Target, a Roadblock/LC7 family protein from Myxococcota: MFKEQIQKVVDALGNGYGGIIMGLDGIAVDSYVRDSGGFDINIVTMEFSFILTQVTKAAETLKIGGLEELVVKAEQLVLVMRMINEQYFLAVALPPDGNLGKCRFLMRLTAPKLLSELI

Starting design, a 65-residue minibinder: NLIRLFIIPIKLARRIIINKKKGNKKLVKIFEKHLKEKSEEYSKKTGISPKTVIKIATSIAKLLS

In silico complex, binder last:
Amino acid sequence: MFKEQIQKVVDALGNGYGGIIMGLDGIAVDSYVRDSGGFDINIVTMEFSFILTQVTKAAETLKIGGLEELVVKAEQLVLVMRMINEQYFLAVALPPDGNLGKCRFLMRLTAPKLLSELI
Amino acid sequence: NLIRLFIIPIKLARRIIINKKKGNKKLVKIFEKHLKEKSEEYSKKTGISPKTVIKIATSIAKLLS
Repeated sequence: MFKEQIQKVVDALGNGYGGIIMGLDGIAVDSYVRDSGGFDINIVTMEFSFILTQVTKAAETLKIGGLEELVVKAEQLVLVMRMINEQYFLAVALPPDGNLGKCRFLMRLTAPKLLSELI
Repeated sequence: NLIRLFIIPIKLARRIIINKKKGNKKLVKIFEKHLKEKSEEYSKKTGISPKTVIKIATSIAKLLS
């Protein structure tokens, strides 16, 4: 169920590297790698989970509501992270020329489907 | 330092405890599998048996909950 939902998003992008469902504590639930692109998605996502936690705290302090999405767009990697609930998020890794818009759209549709399994 | 080495098994054990309390058997099973796999990895690095790795991680996770 988890891996299949991740795979649907990643494979639909054509050149997606992979995806992972992870807690804000950096612990993965499940993952799918289509092509590593030279990256370990677990390690990369775990590192950014700490940043995601800090952004979530800032949003709460500023009273702008719960964080929904964070995108890291770097020269060698794009990482899209979307909150599923207060504890878990979905992340997808793309090459720099990957279709970020399609990725964000598919993740927005997919994250709600994962919620009932993470309660 | 040994605590830093064990941080991932400790977090996995904490996830298991939390999800047992919530009654989410699917996540318990997933994290138990992950903890078993990680304990075997740590056993190779440390010489500590996988069962002892799990026991240490679970004991610390209980103290932190």

The site on the target combines a loop running from Asp25 to Ala28, the strand residues Val29 and Tyr88, and the helical residues Phe2, Met46, Glu117 and Leu118, with Gln87 and Ile119 in further loops. The binder presents its first helix to the region around target Asp25 and Ile27, and its second to the region around Phe2 and Val29. Every structure and every effect on binding here is computed, not measured.

Each mutant is compared with the baseline, the best design up to that point. Substitutions always refer to the binder. Note that Leu27 is the binder's, whereas Ile27 is the target's.

## Mutant 1: Lys11Trp and Arg15Ser

Both positions lie in the first helix. Lys11 hydrogen-bonds to the backbone of target Asp25 and rests against Asp25 and Ile27. Arg15 forms a salt bridge with Asp25, hydrogen-bonds to target Gln87 and Tyr88, and leans on the Tyr88 ring.

The mutant is a much poorer predicted binder. Trp11 keeps the packing without the hydrogen bond, and Ser15 only grazes Asp25 and Ile27. Small gains elsewhere probably cannot replace the lost polar network.

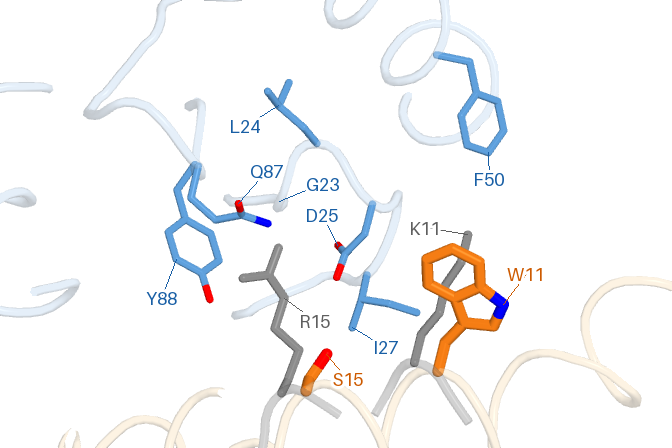
Lys11Trp and Arg15Ser near target Asp25, Ile27 and Tyr88, with old side chains in gray, new ones in orange and target residues in blue. Only one of the repeated predictions is pictured each time, with dashes for its possible hydrogen bonds; the discussion ignores those that don't recur across predictions.

## Mutant 2: Arg15Ser and Leu27Ala

Serine again replaces the arginine that pairs with target Asp25. Leu27, in the second helix, sits against target Phe2 and Leu118.

Binding is predicted to be far weaker, and the binder has no reliable placement. Both side chains shrink, which plausibly loosens both helices at once.

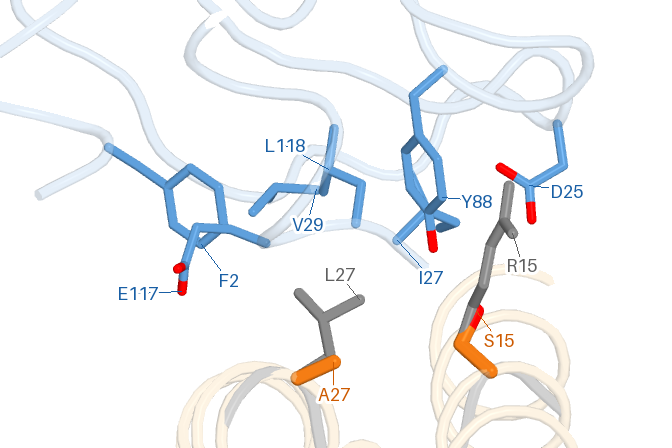
Arg15Ser and Leu27Ala, laid onto the baseline pose, near target Phe2, Asp25 and Leu118.

## Mutant 3: Ile30Val and Phe31Ile

These neighbours in the second helix cover nonpolar target surface, Ile30 at Phe2 and Val29, and Phe31 at Ile27 and Val29.

The result is a far poorer predicted binder, with an uncertain position on the target. Both replacements are hydrophobic but smaller, so hydrophobicity alone seems insufficient here.

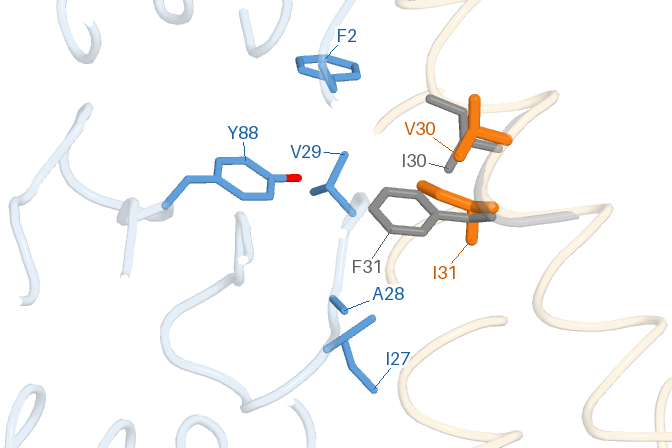
Ile30Val and Phe31Ile, superimposed on the baseline pose, beside target Phe2, Ile27 and Val29.

## Mutant 4: Phe31Tyr and His34Met

Phe31 lies across target Ile27 and Val29, and His34, a helical turn further on, also touches Val29.

This pair is predicted to bind much more weakly, and no dependable complex emerges. The tyrosine hydroxyl may be hard to accommodate, or methionine may lack a useful polar group.

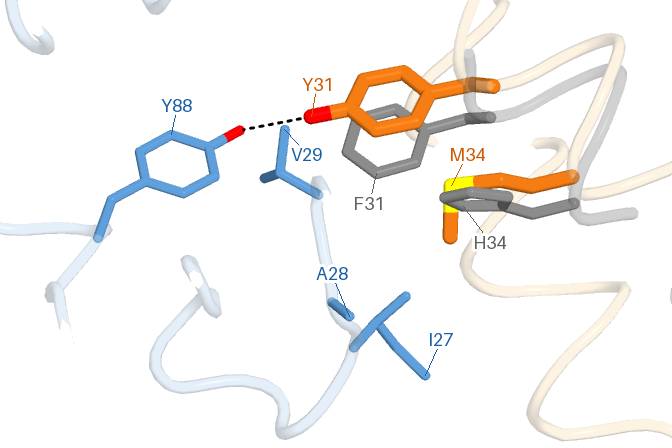
Phe31Tyr and His34Met beside target Ile27, Ala28 and Val29.

## Mutant 5: Lys11Leu and Ile30Ser

Lys11 reaches the backbone of target Asp25, while Ile30 covers target Phe2 and Val29.

Predicted binding weakens sharply, and the docking becomes unreliable. Serine is too small and polar to cover a hydrophobic patch well, and leucine lacks lysine's charged tip. Either could account for the loss.

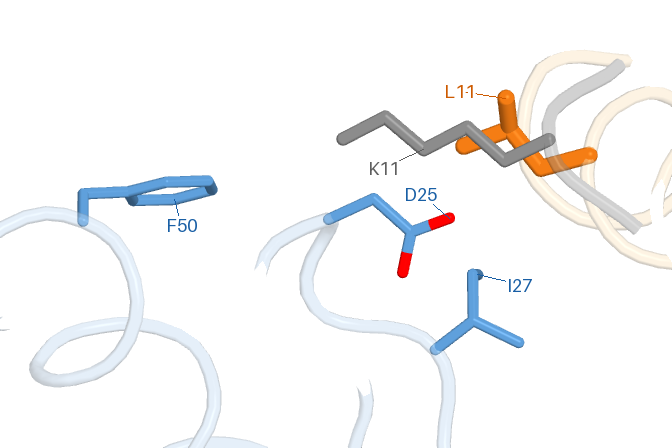
Lys11Leu near target Asp25 and Ile27.

## Mutant 6: Leu12Met and Lys26Pro

Leu12, in the first helix, contacts target Ile27. Lys26, early in the second, forms a salt bridge with target Glu117.

The mutant is predicted to bind more weakly. Met12 still meets Ile27, but Pro26 makes no lasting contact. The missing salt bridge is a likely cost, and proline may also alter the helix.

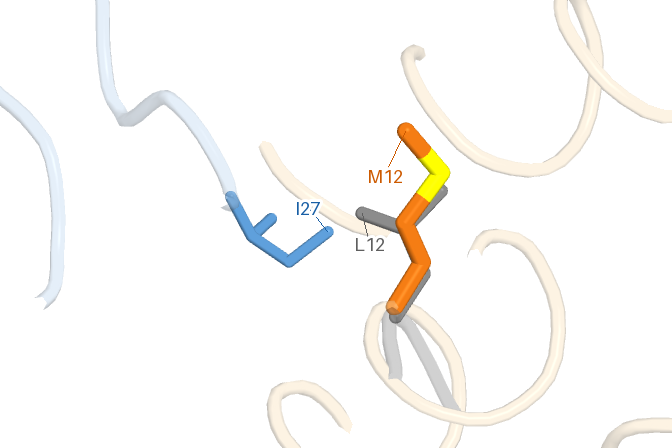
Leu12Met against target Ile27.

## Mutant 7: Ile8Phe and Leu27Phe

Ile8, in the first helix, touches target Ile27, and binder Leu27 fits against target Phe2 and Leu118.

With both phenylalanines, the design is a much poorer predicted binder and lacks a well-defined pose. A rigid ring may not fit where leucine does, though position 8 could also contribute.

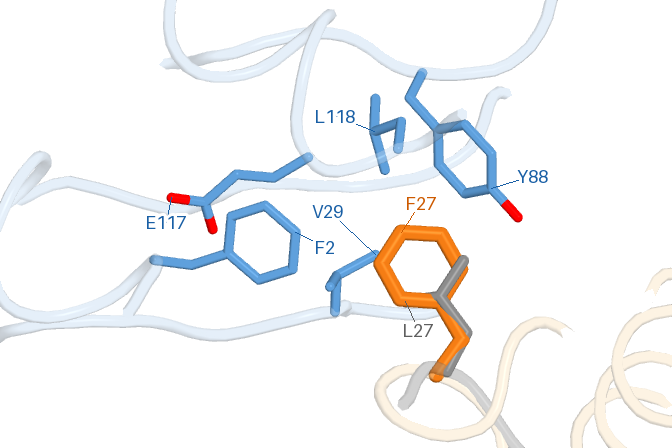
Leu27Phe among target Phe2, Val29 and Leu118.

## Mutant 8: Lys11Tyr and Leu12Ile

Both original residues rest on target Ile27, and Lys11 also engages target Asp25.

Much weaker binding is predicted. Tyr11 and Ile12 still reach Ile27, but position 11 loses Asp25, and binder Ile8 slips off Ile27. As in mutant 1, a ring at position 11 may disturb its neighbour one turn away.

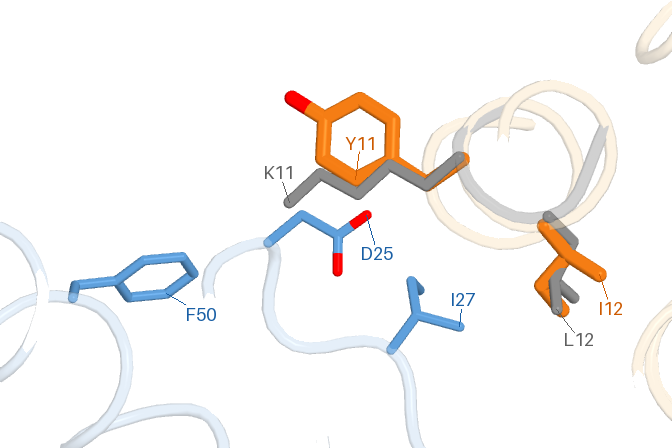
Lys11Tyr and Leu12Ile near target Asp25 and Ile27.

## Mutant 9: Arg15Tyr and Leu27Ile

Arg15 links target Asp25, Gln87 and Tyr88, while binder Leu27 covers target Phe2 and Leu118.

This is a far poorer predicted binder, with no trustworthy placement. Tyrosine probably cannot arrange its hydrogen bonds as a flexible side chain can, and isoleucine branches closer to the backbone than leucine, which may spoil the fit.

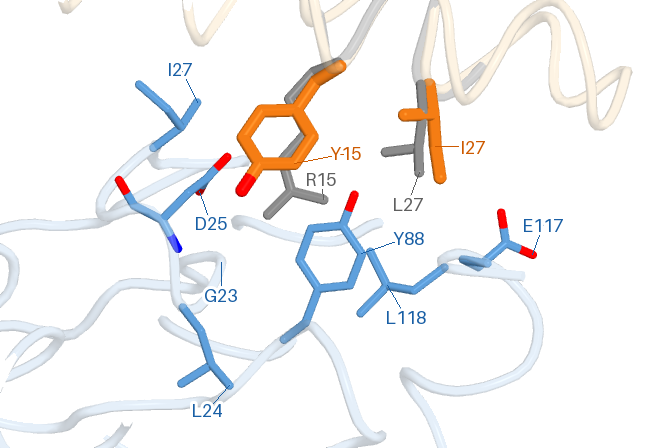
Arg15Tyr and Leu27Ile, overlaid on the baseline pose, near target Asp25, Tyr88 and Leu118.

## Mutant 10: Arg15Phe and His34Val

Arg15 supplies polar contacts around target Asp25, and His34 lies against target Val29.

The design is predicted to bind far more weakly, and its orientation is unresolved. Neither new side chain can hydrogen-bond, and phenylalanine may leave the Asp25 carboxylate covered without a partner.

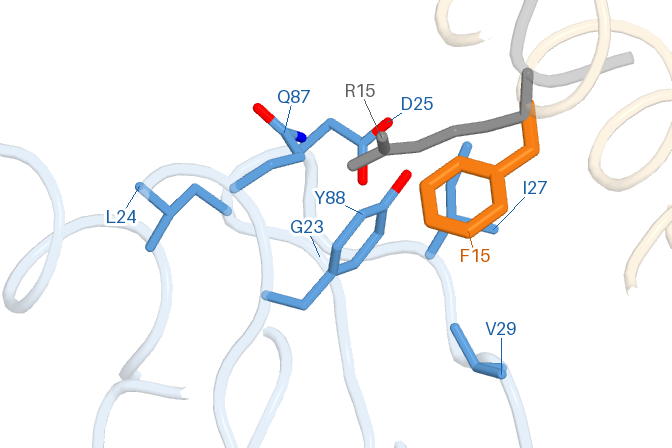
Arg15Phe near target Asp25, Gln87 and Tyr88.

## Mutant 11: Leu12Phe and Phe31Tyr

Leu12 and Phe31 meet target Ile27 from different helices, with Phe31 also touching target Val29.

Here too the prediction is for much weaker binding, without a settled pose. Added bulk may crowd Ile27. Both mutants containing Tyr31 fare badly, although neither tests it alone.

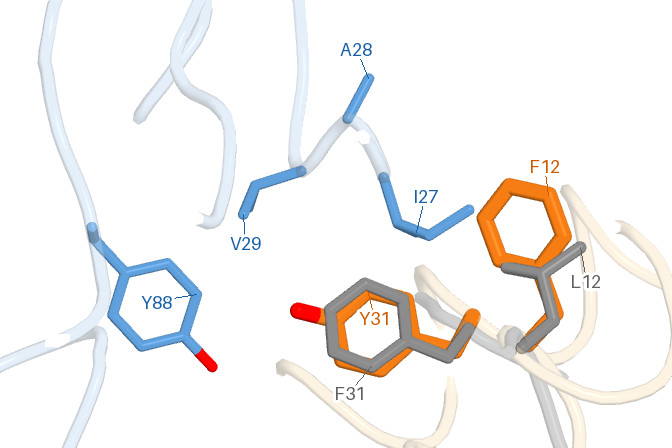
Leu12Phe and Phe31Tyr around target Ile27 and Val29.

## Mutant 12: Lys11Arg and His34Arg

Lys11 contacts target Asp25 and Ile27, and His34 contacts target Val29.

The double arginine mutant is a poorer predicted binder. Yet Arg11 preserves the lysine's interactions, and Arg34 gains a hydrogen bond to the Val29 backbone and a salt bridge with target Asp30. The contacts do not explain the decline.

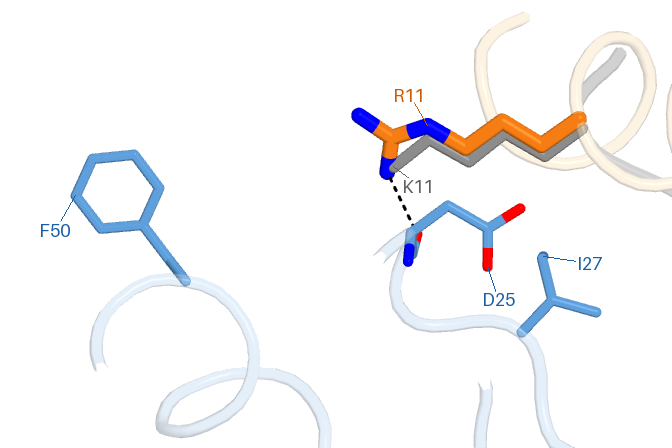
Lys11Arg beside target Asp25 and Ile27.

## Mutant 13: Pro9Ile and Leu12Ile

Pro9 sits within the first helix and has no consistent contact with the target. Leu12 rests on target Ile27.

The mutant is predicted to bind more tightly and becomes the baseline, so both substitutions carry forward. Ile9 stays clear of the target, and Ile12 keeps the Ile27 contact. Elsewhere, binder Arg4 gains a salt bridge with target Glu47, while Arg15 loses its hydrogen bond to Tyr88.

Proline lacks a backbone NH, so removing it may regularize the helix, though its effect is not isolated. The tolerance of Ile12 also suggests that Tyr11 was the liability in mutant 8.

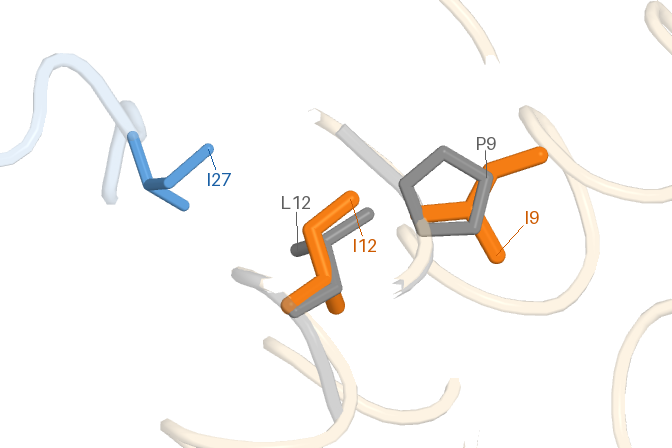
Pro9Ile and Leu12Ile, with target Ile27.

## Mutant 14: Ile8His and His34Gln

In the new baseline, Ile8 only brushes target Ile27 and Met46, and His34 hydrogen-bonds to the backbone of target Val29.

This is a better predicted binder, and both substitutions join the baseline. His8 settles against Ile27 and Met46, while Gln34 bonds to the backbone of target Ala28. Fuller packing and a better-placed polar group could each contribute.

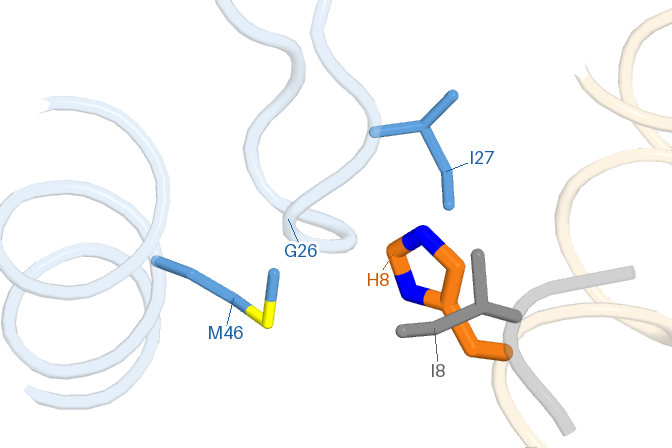
Ile8His beside target Gly26, Ile27 and Met46.

## Mutant 15: Lys22Leu and Ile30Trp

Lys22, late in the first helix, makes only glancing contact with target Gln87. Ile30 covers target Phe2 and Val29.

Predicted binding is far weaker, and the binder cannot be placed with confidence. Tryptophan may be too large. Taken with the valine and serine mutants, this suggests a narrow size preference at position 30.

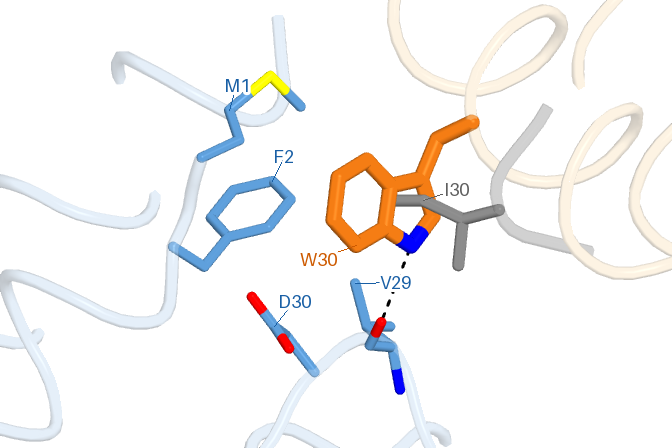
Ile30Trp near target Phe2 and Val29.

## Mutant 16: Ile12Val and Phe31His

Ile12 and Phe31 both lie against target Ile27, and Phe31 extends to target Val29.

Predicted binding is essentially unchanged, and the baseline stays as it is. Val12 still touches Ile27, while His31 only skims Ile27 and Ala28. Binder Leu27 now reaches Val29, and Arg15 exchanges its bond to Gln87 for one to the Ile27 backbone. These adjustments may compensate, so phenylalanine is apparently not indispensable.

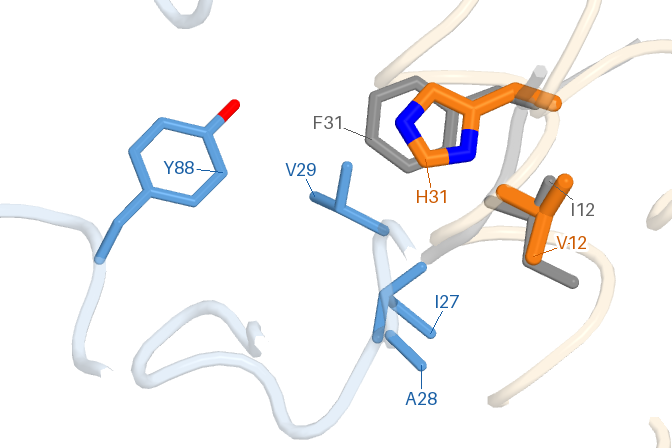
Ile12Val and Phe31His around target Ile27, Ala28 and Val29.

## Mutant 17: Asn24Val and Phe31Lys

Asn24, in the loop between the two helices, hydrogen-bonds to the backbone of target Glu117 and Ile119. Phe31 covers target Ile27 and Val29.

The mutant is a much poorer predicted binder, with no convincing pose. Valine has no amide to offer, and lysine brings a charge to a nonpolar patch. Both are plausible causes.

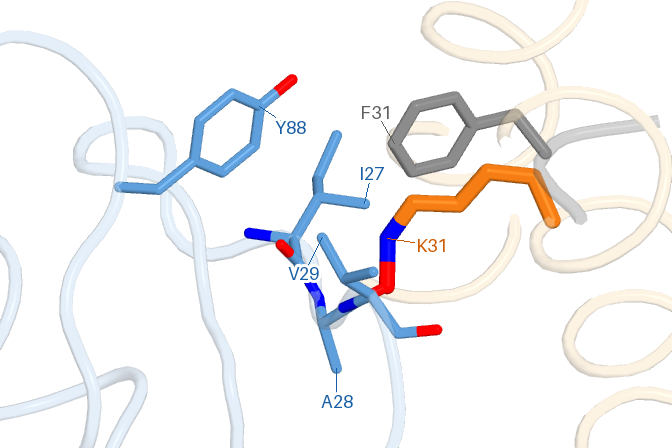
Phe31Lys near target Ile27 and Val29.

## Mutant 18: Arg15Gln and Asn24Gln

Arg15 pairs with target Asp25, bonds to Gln87 and leans on Tyr88. Asn24 holds the target backbone at Glu117 and Ile119.

Together these substitutions are predicted to bind far more weakly. Gln15 hydrogen-bonds to Asp25 and Tyr88, but Gln24 loses the backbone bonds and scarcely reaches target Leu118. One extra methylene probably puts its amide out of position.

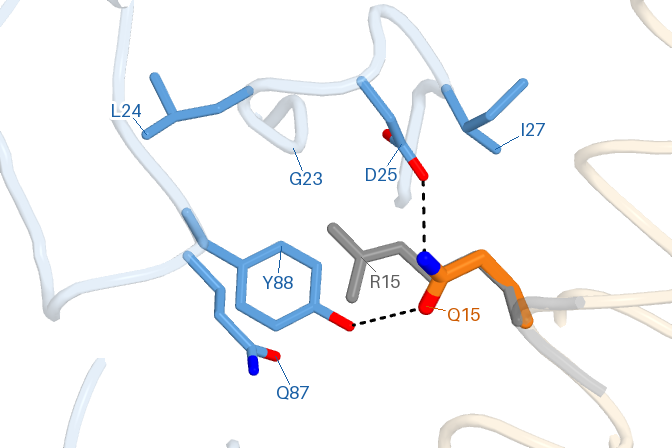
Arg15Gln near target Asp25, Gln87 and Tyr88.

## Mutant 19: Arg15Gln and Ile18Met

Glutamine again replaces the arginine that meets target Asp25, Gln87 and Tyr88. Ile18, a turn along the first helix, makes no regular target contact.

Tighter binding is predicted, and both substitutions are kept. Gln15 hydrogen-bonds to Asp25 and Tyr88 and nestles against them and Ile27, while Met18 reaches Gln87. Binder Asn19 and Lys22 gain hydrogen bonds to Tyr88 and Gln87 respectively, and Leu27 adds a contact with Val29, although Lys11 loses its backbone bond.

This broader network seems to outweigh the lost salt bridge. The two substitutions cannot be credited separately, but the result points to Asn24Gln as the likely problem in mutant 18.

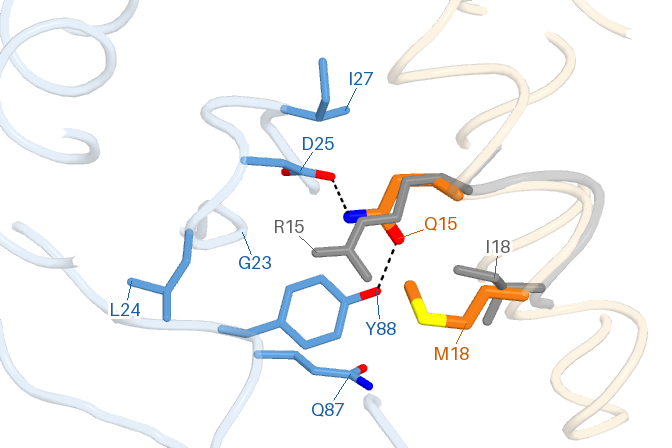
Arg15Gln and Ile18Met near target Asp25, Gln87 and Tyr88.

## The resulting design

Mutant 19 is the best design overall, carrying Ile8His, Pro9Ile, Leu12Ile, Arg15Gln, Ile18Met and His34Gln. It is a far better predicted binder than the starting design, and its interface is modelled with confidence.

Final sequence: NLIRLFIHIIKIARQIIMNKKKGNKKLVKIFEKQLKEKSEEYSKKTGISPKTVIKIATSIAKLLS

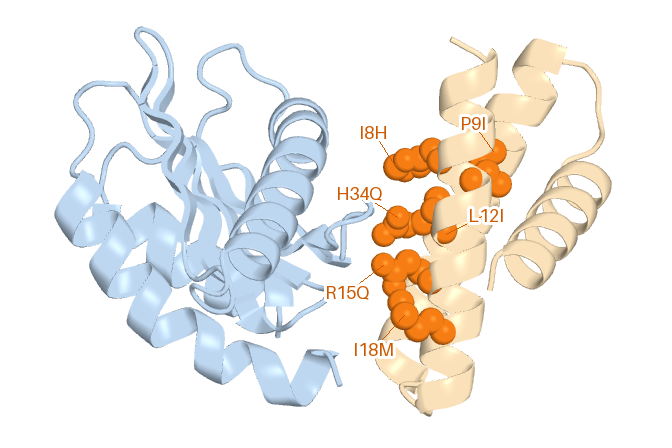
The whole complex, with the target pale blue, the binder pale orange and side chains that differ from the start as orange spheres.

## What this target wants

The predictions favor close-fitting cover over the target's hydrophobic residues. Binder His8, Lys11, Ile12 and Phe31 surround target Ile27, while binder Leu27 and Ile30 cover Phe2 and Val29, with Leu27 also reaching Leu118. Leucine at 27 and isoleucine at 30 look least replaceable. Position 12 accepts a modest aliphatic residue, and position 31 phenylalanine or possibly histidine.

Around that core, the predictions favor well-placed polar groups: a flexible hydrogen-bonding residue at 15, glutamine or arginine, for target Asp25 and Tyr88; Asn24 for the backbone of Glu117 and Ile119; Lys26 for the Glu117 carboxylate; and Gln34 for the Ala28 backbone. Binder Met18, Asn19 and Lys22 extend the interface over Gln87 and Tyr88.

The predictions disfavor aromatic rings at 11 and 15, serine at 15, resizing at 27 or 30, tyrosine or lysine at 31, replacement of Asn24, and proline at 9 or 26. Since every mutant changes a pair of residues, these single-position preferences remain inferences.